Mutations in a minibinder against a tail fibers protein

The target was a tail fibers protein, or possibly one domain of it. The site combined helical surface, including several aromatic side chains, with loops carrying both hydrophobic and charged residues.

Target sequence: MTEQIDNIAIREALKKMFSVGTHSLQFTKKDGTVREMIATRDPALMPFETYEKWLVPNVEKPRKESETSLPVYEIAVEGFRSFGLDSLINVDGLTPAQIVEIYK

Starting minibinder, 94 residues: SIEAEVDRIFEEEGIKKGNEPGESYRRMRKGNRLAYFLRNEHGVLQVIELDLKKKTVKAYMDVDGISEEEFREIKALLERLVRRFEELLRRLFQ

A model of the two together, with the target as the first chain:
Amino acid sequence: MTEQIDNIAIREALKKMFSVGTHSLQFTKKDGTVREMIATRDPALMPFETYEKWLVPNVEKPRKESETSLPVYEIAVEGFRSFGLDSLINVDGLTPAQIVEIYK
Amino acid sequence: SIEAEVDRIFEEEGIKKGNEPGESYRRMRKGNRLAYFLRNEHGVLQVIELDLKKKTVKAYMDVDGISEEEFREIKALLERLVRRFEELLRRLFQ
């Protein structure tokens, strides 16, 4: 299905994009309002030990995680937040389609 | 230096210094702790931490959405790297 392939493609592209630096993203909340956050998945931009809380030590078996959302570290709240891939408006002013094209 | 020895081991394993996706690593240091952030060609994050005071090596990986096959491959690499870095620390602090 094209829809499932699109989610996989955008999720992988976002993981690559957020792996370096912080990014400003906008997405639509359930109530229809637009939320902004500045976030990262770059462990160098988190408190030094934060990767211990979201990465798996001693490499245990993979955990199932949602393929319709992506967790990111929100700078202002100093914590992880997830956003829905289908609710994403842009990151740094780039649309999901542009992001997939850049990071494919 | 310890950093130079670690860099040589990564190079022997085919892992290049850099922050680009695809078999690269970056180093961050906080006091006696060195953290090496690795990414494979699929962007999967791995961390190897050396504690120069405690003389320990720890590894972590992002298991989000990876296959069982990818998991096994990354785990094998990390276990090998941890062993090599542990041997390095023992050699340097005999």
């Amino acid at each position: 299905m094209t829809e499932q392939i699109d989610n996989i493609a955008i999720r992988e592209a976002l993981k690559k994009m957020f792996s370096v630096g912080t990014h400003s993203l906008q997405f639509t909340k359930k109530d229809g309002t637009v939320r902004e956050m500045i976030a990262t998945r770059d462990p160098a931009l988190m408190p030094f030990e934060t990767y211990e809380k979201w990465l798996v030590p001693n490499v245990e078996k993979p955990r199932k995680e949602s393929e319709t959302s992506l967790p990111v570290y929100e700078i202002a709240v100093e914590g992880f937040r997830s956003f829905g891939l289908d609710s994403l408006i842009n990151v740094d002013g780039l649309t999901p389609a542009q992001i997939v094209e850049i990071y494919k | 230096s310890i950093e130079a020895e670690v860099d040589r081991i990564f190079e022997e394993e085919g892992i290049k210094k850099g922050n680009e996706p695809g078999e690269s690593y970056r180093r961050m240091r906080k006091g006696n702790r060195l953290a090496y952030f690795l990414r494979n060609e699929h962007g999967v994050l791995q961390v190897i931490e050396l504690d120069l005071k405690k003389k320990t090596v720890k590894a972590y990986m992002d298991v989000d959405g990876i296959s069982e096959e990818e998991f096994r491959e990354i785990k094998a690499l990390l276990e090998r790297l941890v062993r090599r870095f542990e041997e390095l620390l023992r050699r340097l602090f005999q």

All structures and effects on binding described here were computed, and none was measured in an experiment. Every mutation was in the binder, and each mutant was compared with the parent sequence, meaning the best design up to that point.

K30E reversed the charge of a first-strand lysine that lay against target F48. The mutant ranked higher and became the parent sequence. E30 still touched F48, while binder F37, V47 and E49 gained contacts with target A44, P43 and Y51, respectively, and binder R33 lost a salt bridge. The benefit may have come from the sheet settling differently.

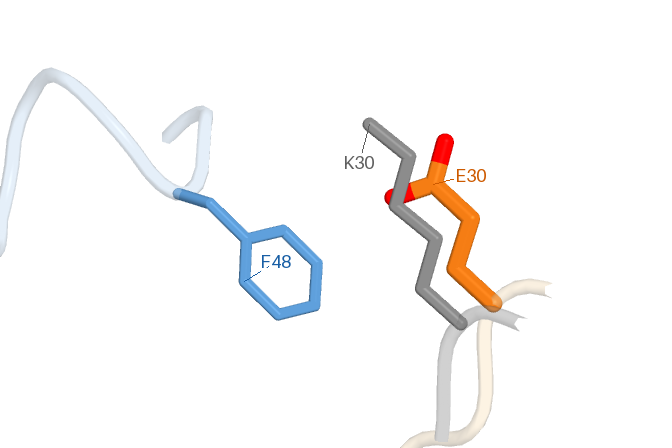
K30E beside target F48, with the old side chain gray, the new one orange and target residues blue. Only one of the repeated predictions is pictured each time, with dashes for its possible hydrogen bonds; the text counts only contacts that most of the models share.

D62F and G65Y changed a loop where D62 formed a salt bridge with target R41 and touched L55, and G65 made a backbone hydrogen bond with target R63. Predicted affinity decreased, and the pair was dropped. F62 rested against target R41, W54 and L55, and Y65 made a backbone hydrogen bond to target E65. The added packing probably did not repay the lost polar interactions.

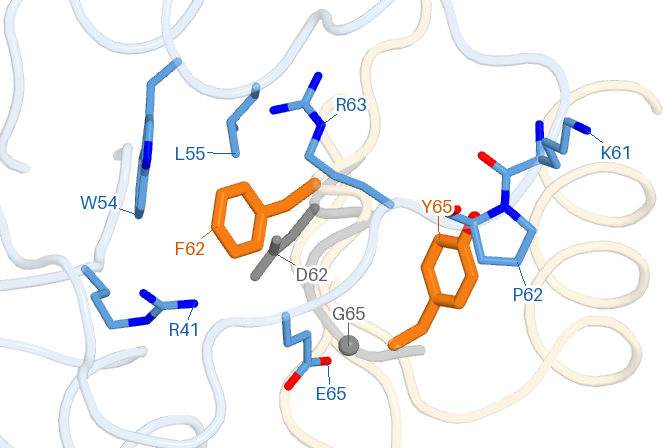
D62F and G65Y with target R41, W54, L55, R63 and E65.

F37V shrank a second-strand residue that contacted target P43, A44 and Y51. This was a poorer predicted binder, so F37 stayed. Valine reached only P43, suggesting that it took the larger ring to span this patch.

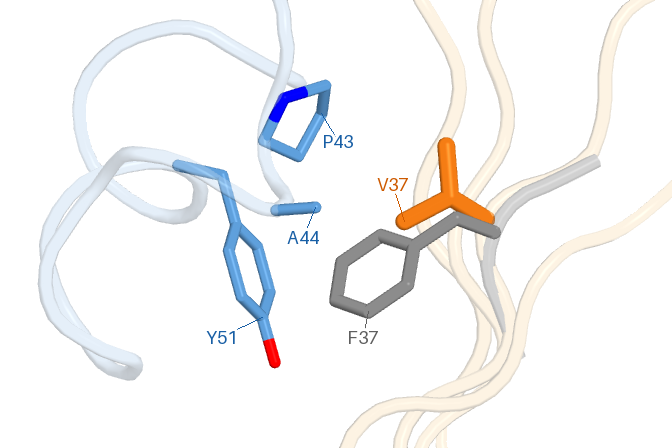
F37V with target P43, A44 and Y51.

V63W enlarged a loop valine that sat against target V56, P62 and R63 and paired with the backbone of R63. It was predicted to be strongly deleterious and was discarded. The complex could not be modelled reliably, but tryptophan may have been too bulky where the two backbones met.

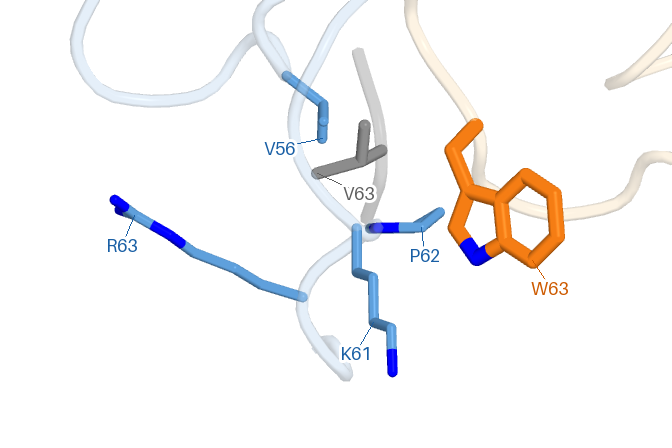
V63W with target V56, K61, P62 and R63.

Y60D put an acid in place of a fourth-strand tyrosine lying along target E52, L55 and V56. The mutant ranked far lower, and Y60 was retained. No dependable binding geometry emerged. Aspartate would remove hydrophobic surface and bring negative charge near target E52, either of which could have hurt.

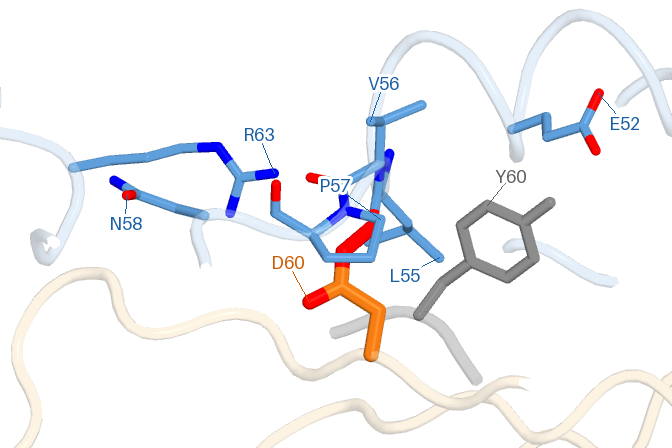
Y60D with target E52, L55, V56 and P57.

In the second helix, F71D replaced a ring that touched target E60, K61 and P62. The result was expected to be a weaker binder and was set aside. Its placement was uncertain, though a short carboxylate would probably be a poor cover for proline and the nonpolar stems of the charged side chains.

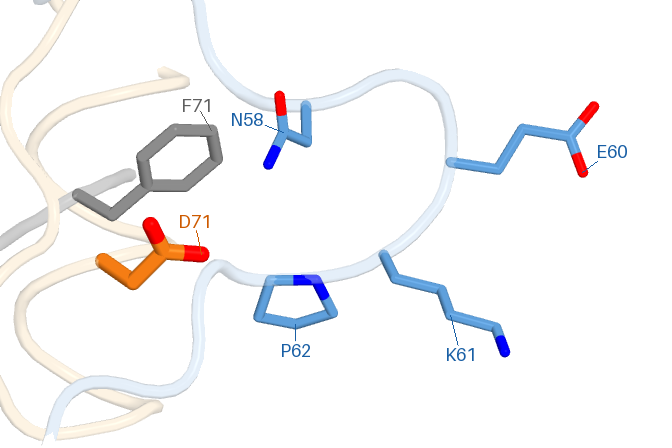
F71D with target E60, K61 and P62.

R33E and E68L altered a second-strand arginine resting on target F48 and a second-helix glutamate that grazed target P62. Predicted affinity decreased sharply, and neither was kept. There was no trustworthy model of the complex. E33 might have been repelled by nearby target E52, but the two effects could not be separated.

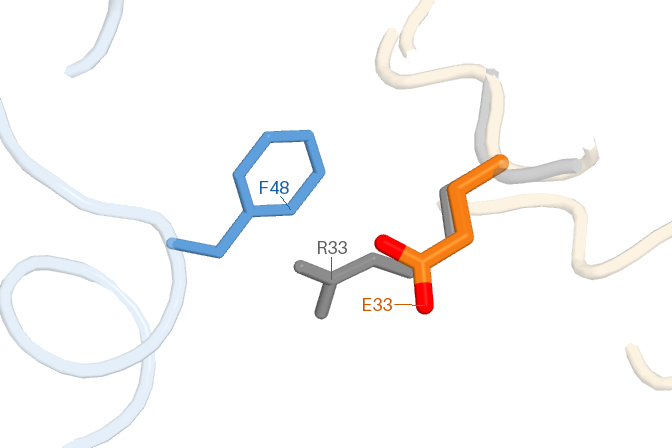
R33E near target F48, with the mutant superimposed on the parent's pose.

D64P was combined with F71Y. Loop residue D64 had a salt bridge to target R11, a backbone hydrogen bond to K15 and a close approach to the like-charged E65, while binder F71 covered target E60 through P62. The pair ranked much lower and was dropped. With no reliable structure, both the lost polar contacts and the added hydroxyl remained plausible causes.

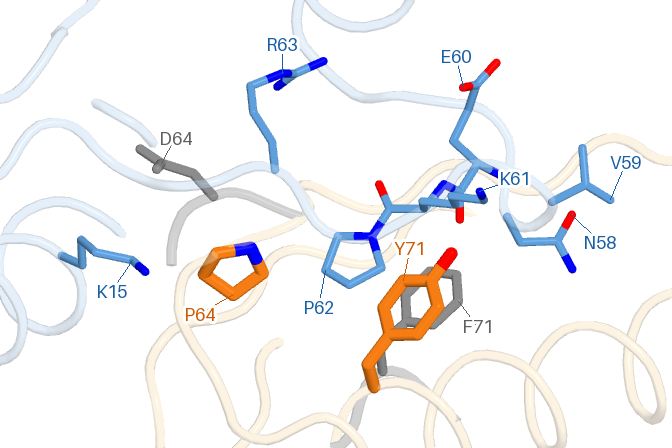
D64P and F71Y laid onto the parent's pose, with target K15, E60, K61, P62 and R63.

R26E and F71L changed a first-strand arginine salt-bridged to target D42 and the ring over target E60, K61 and P62. This mutant was a better predicted binder, and both mutations entered the parent sequence. L71 contacted target V59, K61 and P62. E26 sat near the like-charged D42, normally a cost, but binder R39 took over the salt bridge. That exchange or the fit of leucine could have helped, and neither mutation was tested alone.

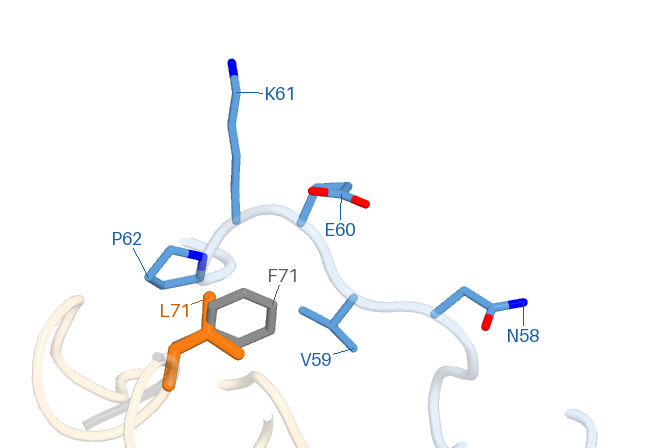
F71L with target V59, E60, K61 and P62.

L71F and K75A restored phenylalanine where leucine touched target V59, K61 and P62, and trimmed a lysine on the same helix that hydrogen-bonded to the V59 backbone and paired with target E60. Together they were predicted to be highly deleterious, so L71 and K75 stayed. The binder could not be placed with confidence. Losing the lysine's polar anchors may have mattered, as may undoing the leucine.

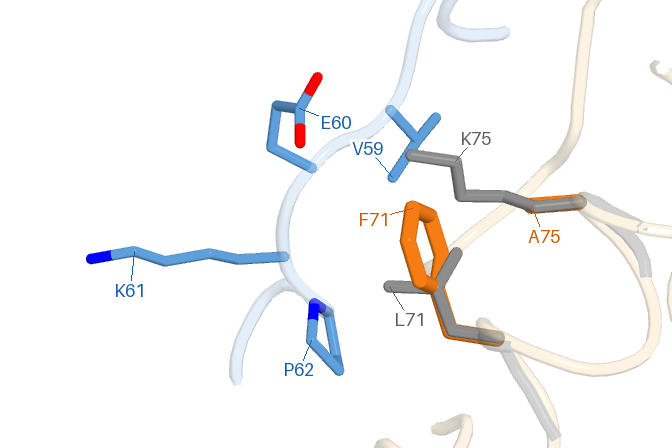
L71F and K75A overlaid on the parent's pose, with target V59, E60, K61 and P62.

A35Q and F37I both fell in the second strand, where A35 touched target F48 and F37 spanned target P43, A44 and Y51. The mutant was expected to be a far weaker binder and was rejected. Its contacts were unresolved. Isoleucine may have shared valine's limited reach, and glutamine may have crowded F48.

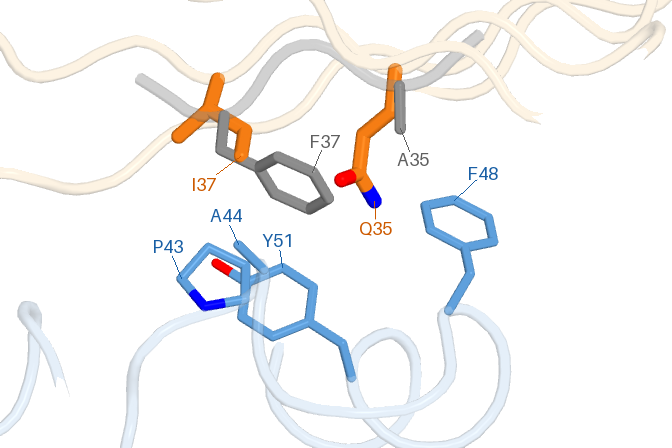
A35Q and F37I with target P43, A44, F48 and Y51.

N19L made a loop residue hydrophobic where asparagine had only brushed target V20. It ranked far lower, leaving the parent sequence unchanged. No convincing complex was obtained, and so slight an original contact did not explain the drop.

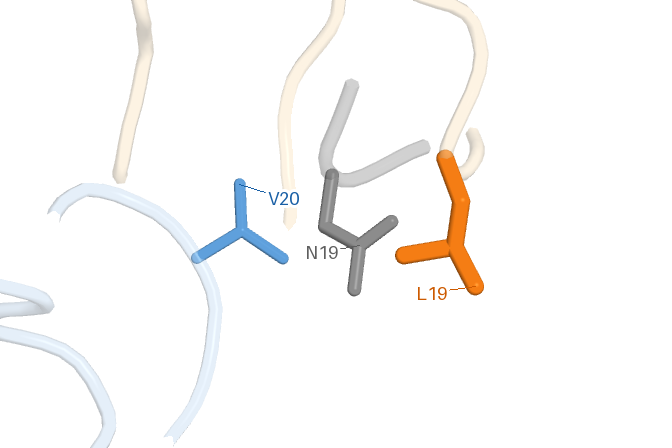
N19L near target V20, superimposed on the parent's pose.

L71Y placed tyrosine where leucine met target V59, K61 and P62. Predicted affinity decreased greatly, so leucine remained. The binding geometry was uncertain. Since earlier parents had accommodated phenylalanine, the hydroxyl's polarity or extra length seemed a likelier problem than the ring alone.

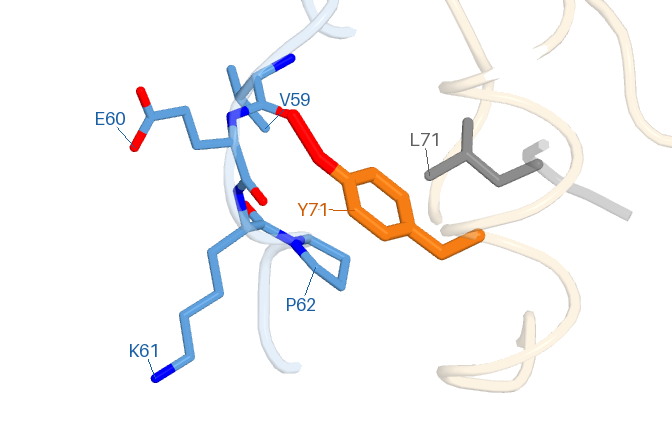
L71Y with target V59, E60, K61 and P62.

L45P replaced a third-strand leucine that contacted target S19, R41, P43 and W54. It was predicted to be strongly beneficial and joined the parent sequence. P45 kept only the P43 and W54 contacts. Elsewhere, binder P21 reached target V20, and binder R33 and D62 gained hydrogen bonds to target Y51 and W54, respectively. Binder E30 and R33 left target F48, and R33 lost its salt bridge to target E52. Proline often disrupts strands, but here its compact ring may have let the binder seat more favorably.

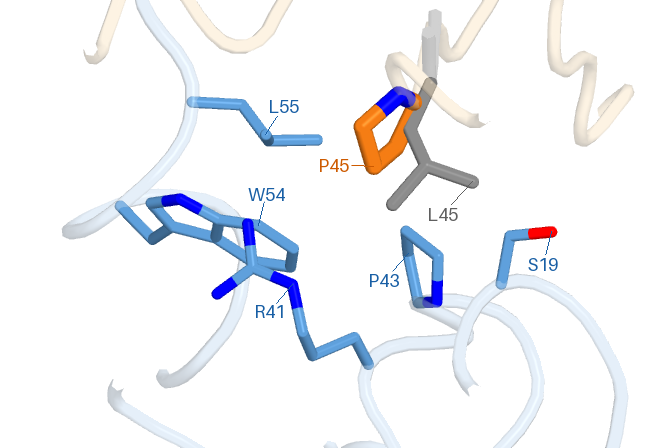
L45P with target S19, R41, P43 and W54.

G43D and P45M changed a third-strand glycine lightly touching target K15, K16 and S19, and the proline against target P43 and W54. This was a much poorer predicted binder and was not carried forward. Its position on the target was unclear. Both mutations added bulk, which may have obstructed a close approach.

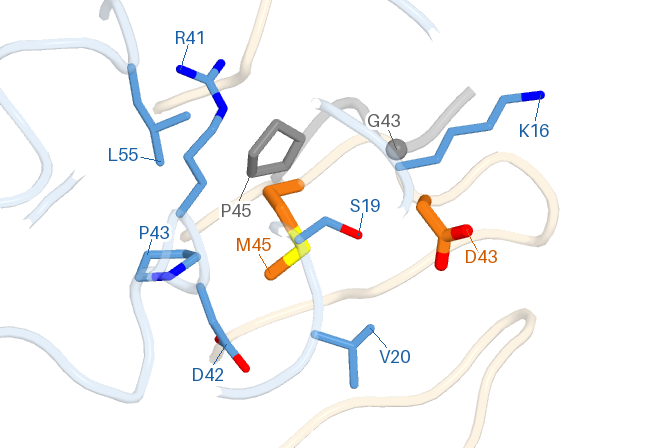
G43D and P45M with target K16, S19, R41 and P43.

Y60H exchanged the ring lying along target L55, V56 and P57. The mutation was predicted to be neutral, and the parent sequence kept tyrosine. Histidine touched the same residues. Taken with Y60D, this suggested that a ring mattered here more than the hydroxyl did.

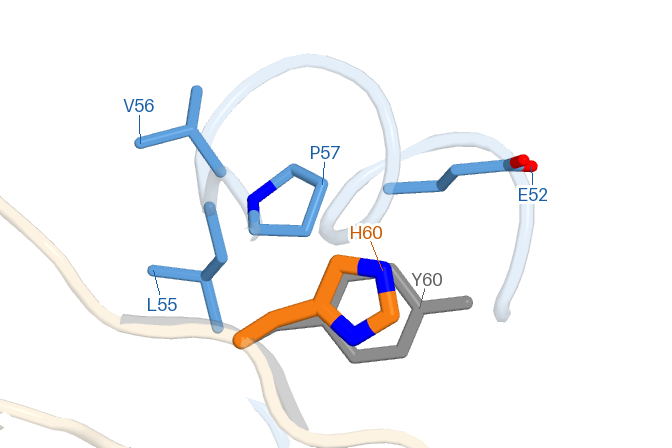
Y60H with target L55, V56 and P57.

E68W substituted tryptophan for a second-helix glutamate that by then rested on target P62. Predicted affinity was essentially unchanged, and E68 stayed. W68 contacted target K61 as well as P62, but extra surface at this position apparently added little.

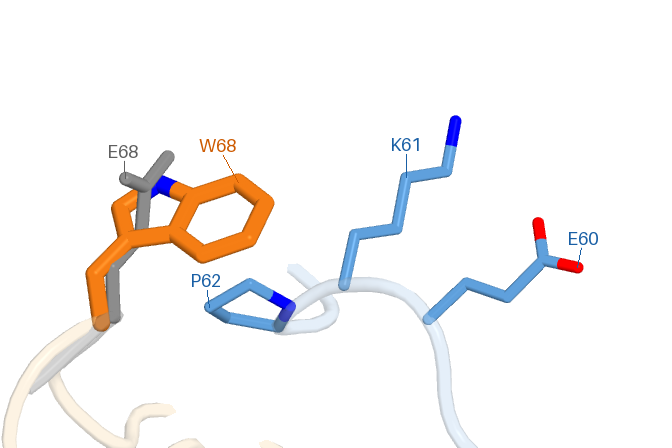
E68W with target E60, K61 and P62.

The best design overall carried R26E, K30E, L45P and F71L. It ranked far higher than the starting sequence, and its interface was modelled with confidence.

Final sequence: SIEAEVDRIFEEEGIKKGNEPGESYERMREGNRLAYFLRNEHGVPQVIELDLKKKTVKAYMDVDGISEEELREIKALLERLVRRFEELLRRLFQ

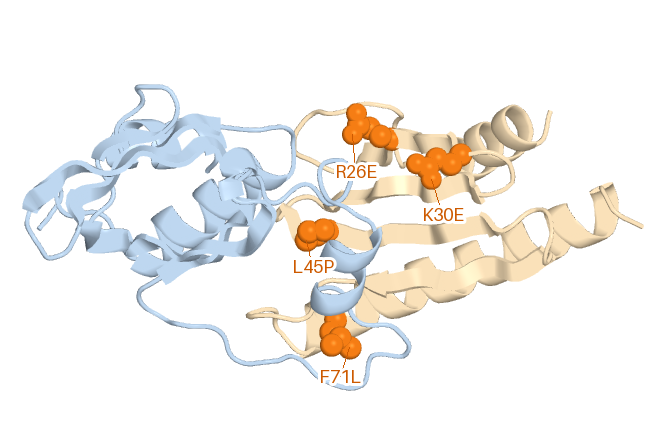
The whole final complex, with the target pale blue, the binder pale orange and side chains that differ from the start as orange spheres.

Against this target, the predictions favored a sheet covering target P43, A44, Y51 and W54, with phenylalanine at binder position 37, a compact proline at 45 and support from V47. Along target L55 to R63, they favored a tyrosine or histidine ring at binder position 60, a small hydrophobic residue at 63 and a nonpolar one at 71, leucine in the best design. Binder M61, V63 and G65 held that stretch through backbone hydrogen bonds. The best design also kept polar anchors, from binder R39 to target D42, binder D62 to target R41 and W54, binder R33 to target Y51, and binder K75 to the backbone of target V59.

The predictions disfavored smaller branched residues at binder position 37, aspartate at 60, tryptophan at 63, aspartate or tyrosine at 71, and leucine at 19. Adding bulk at 35, 43 or 45 and replacing R33, D62, D64, G65 or K75 also looked risky, although that evidence came from paired mutations.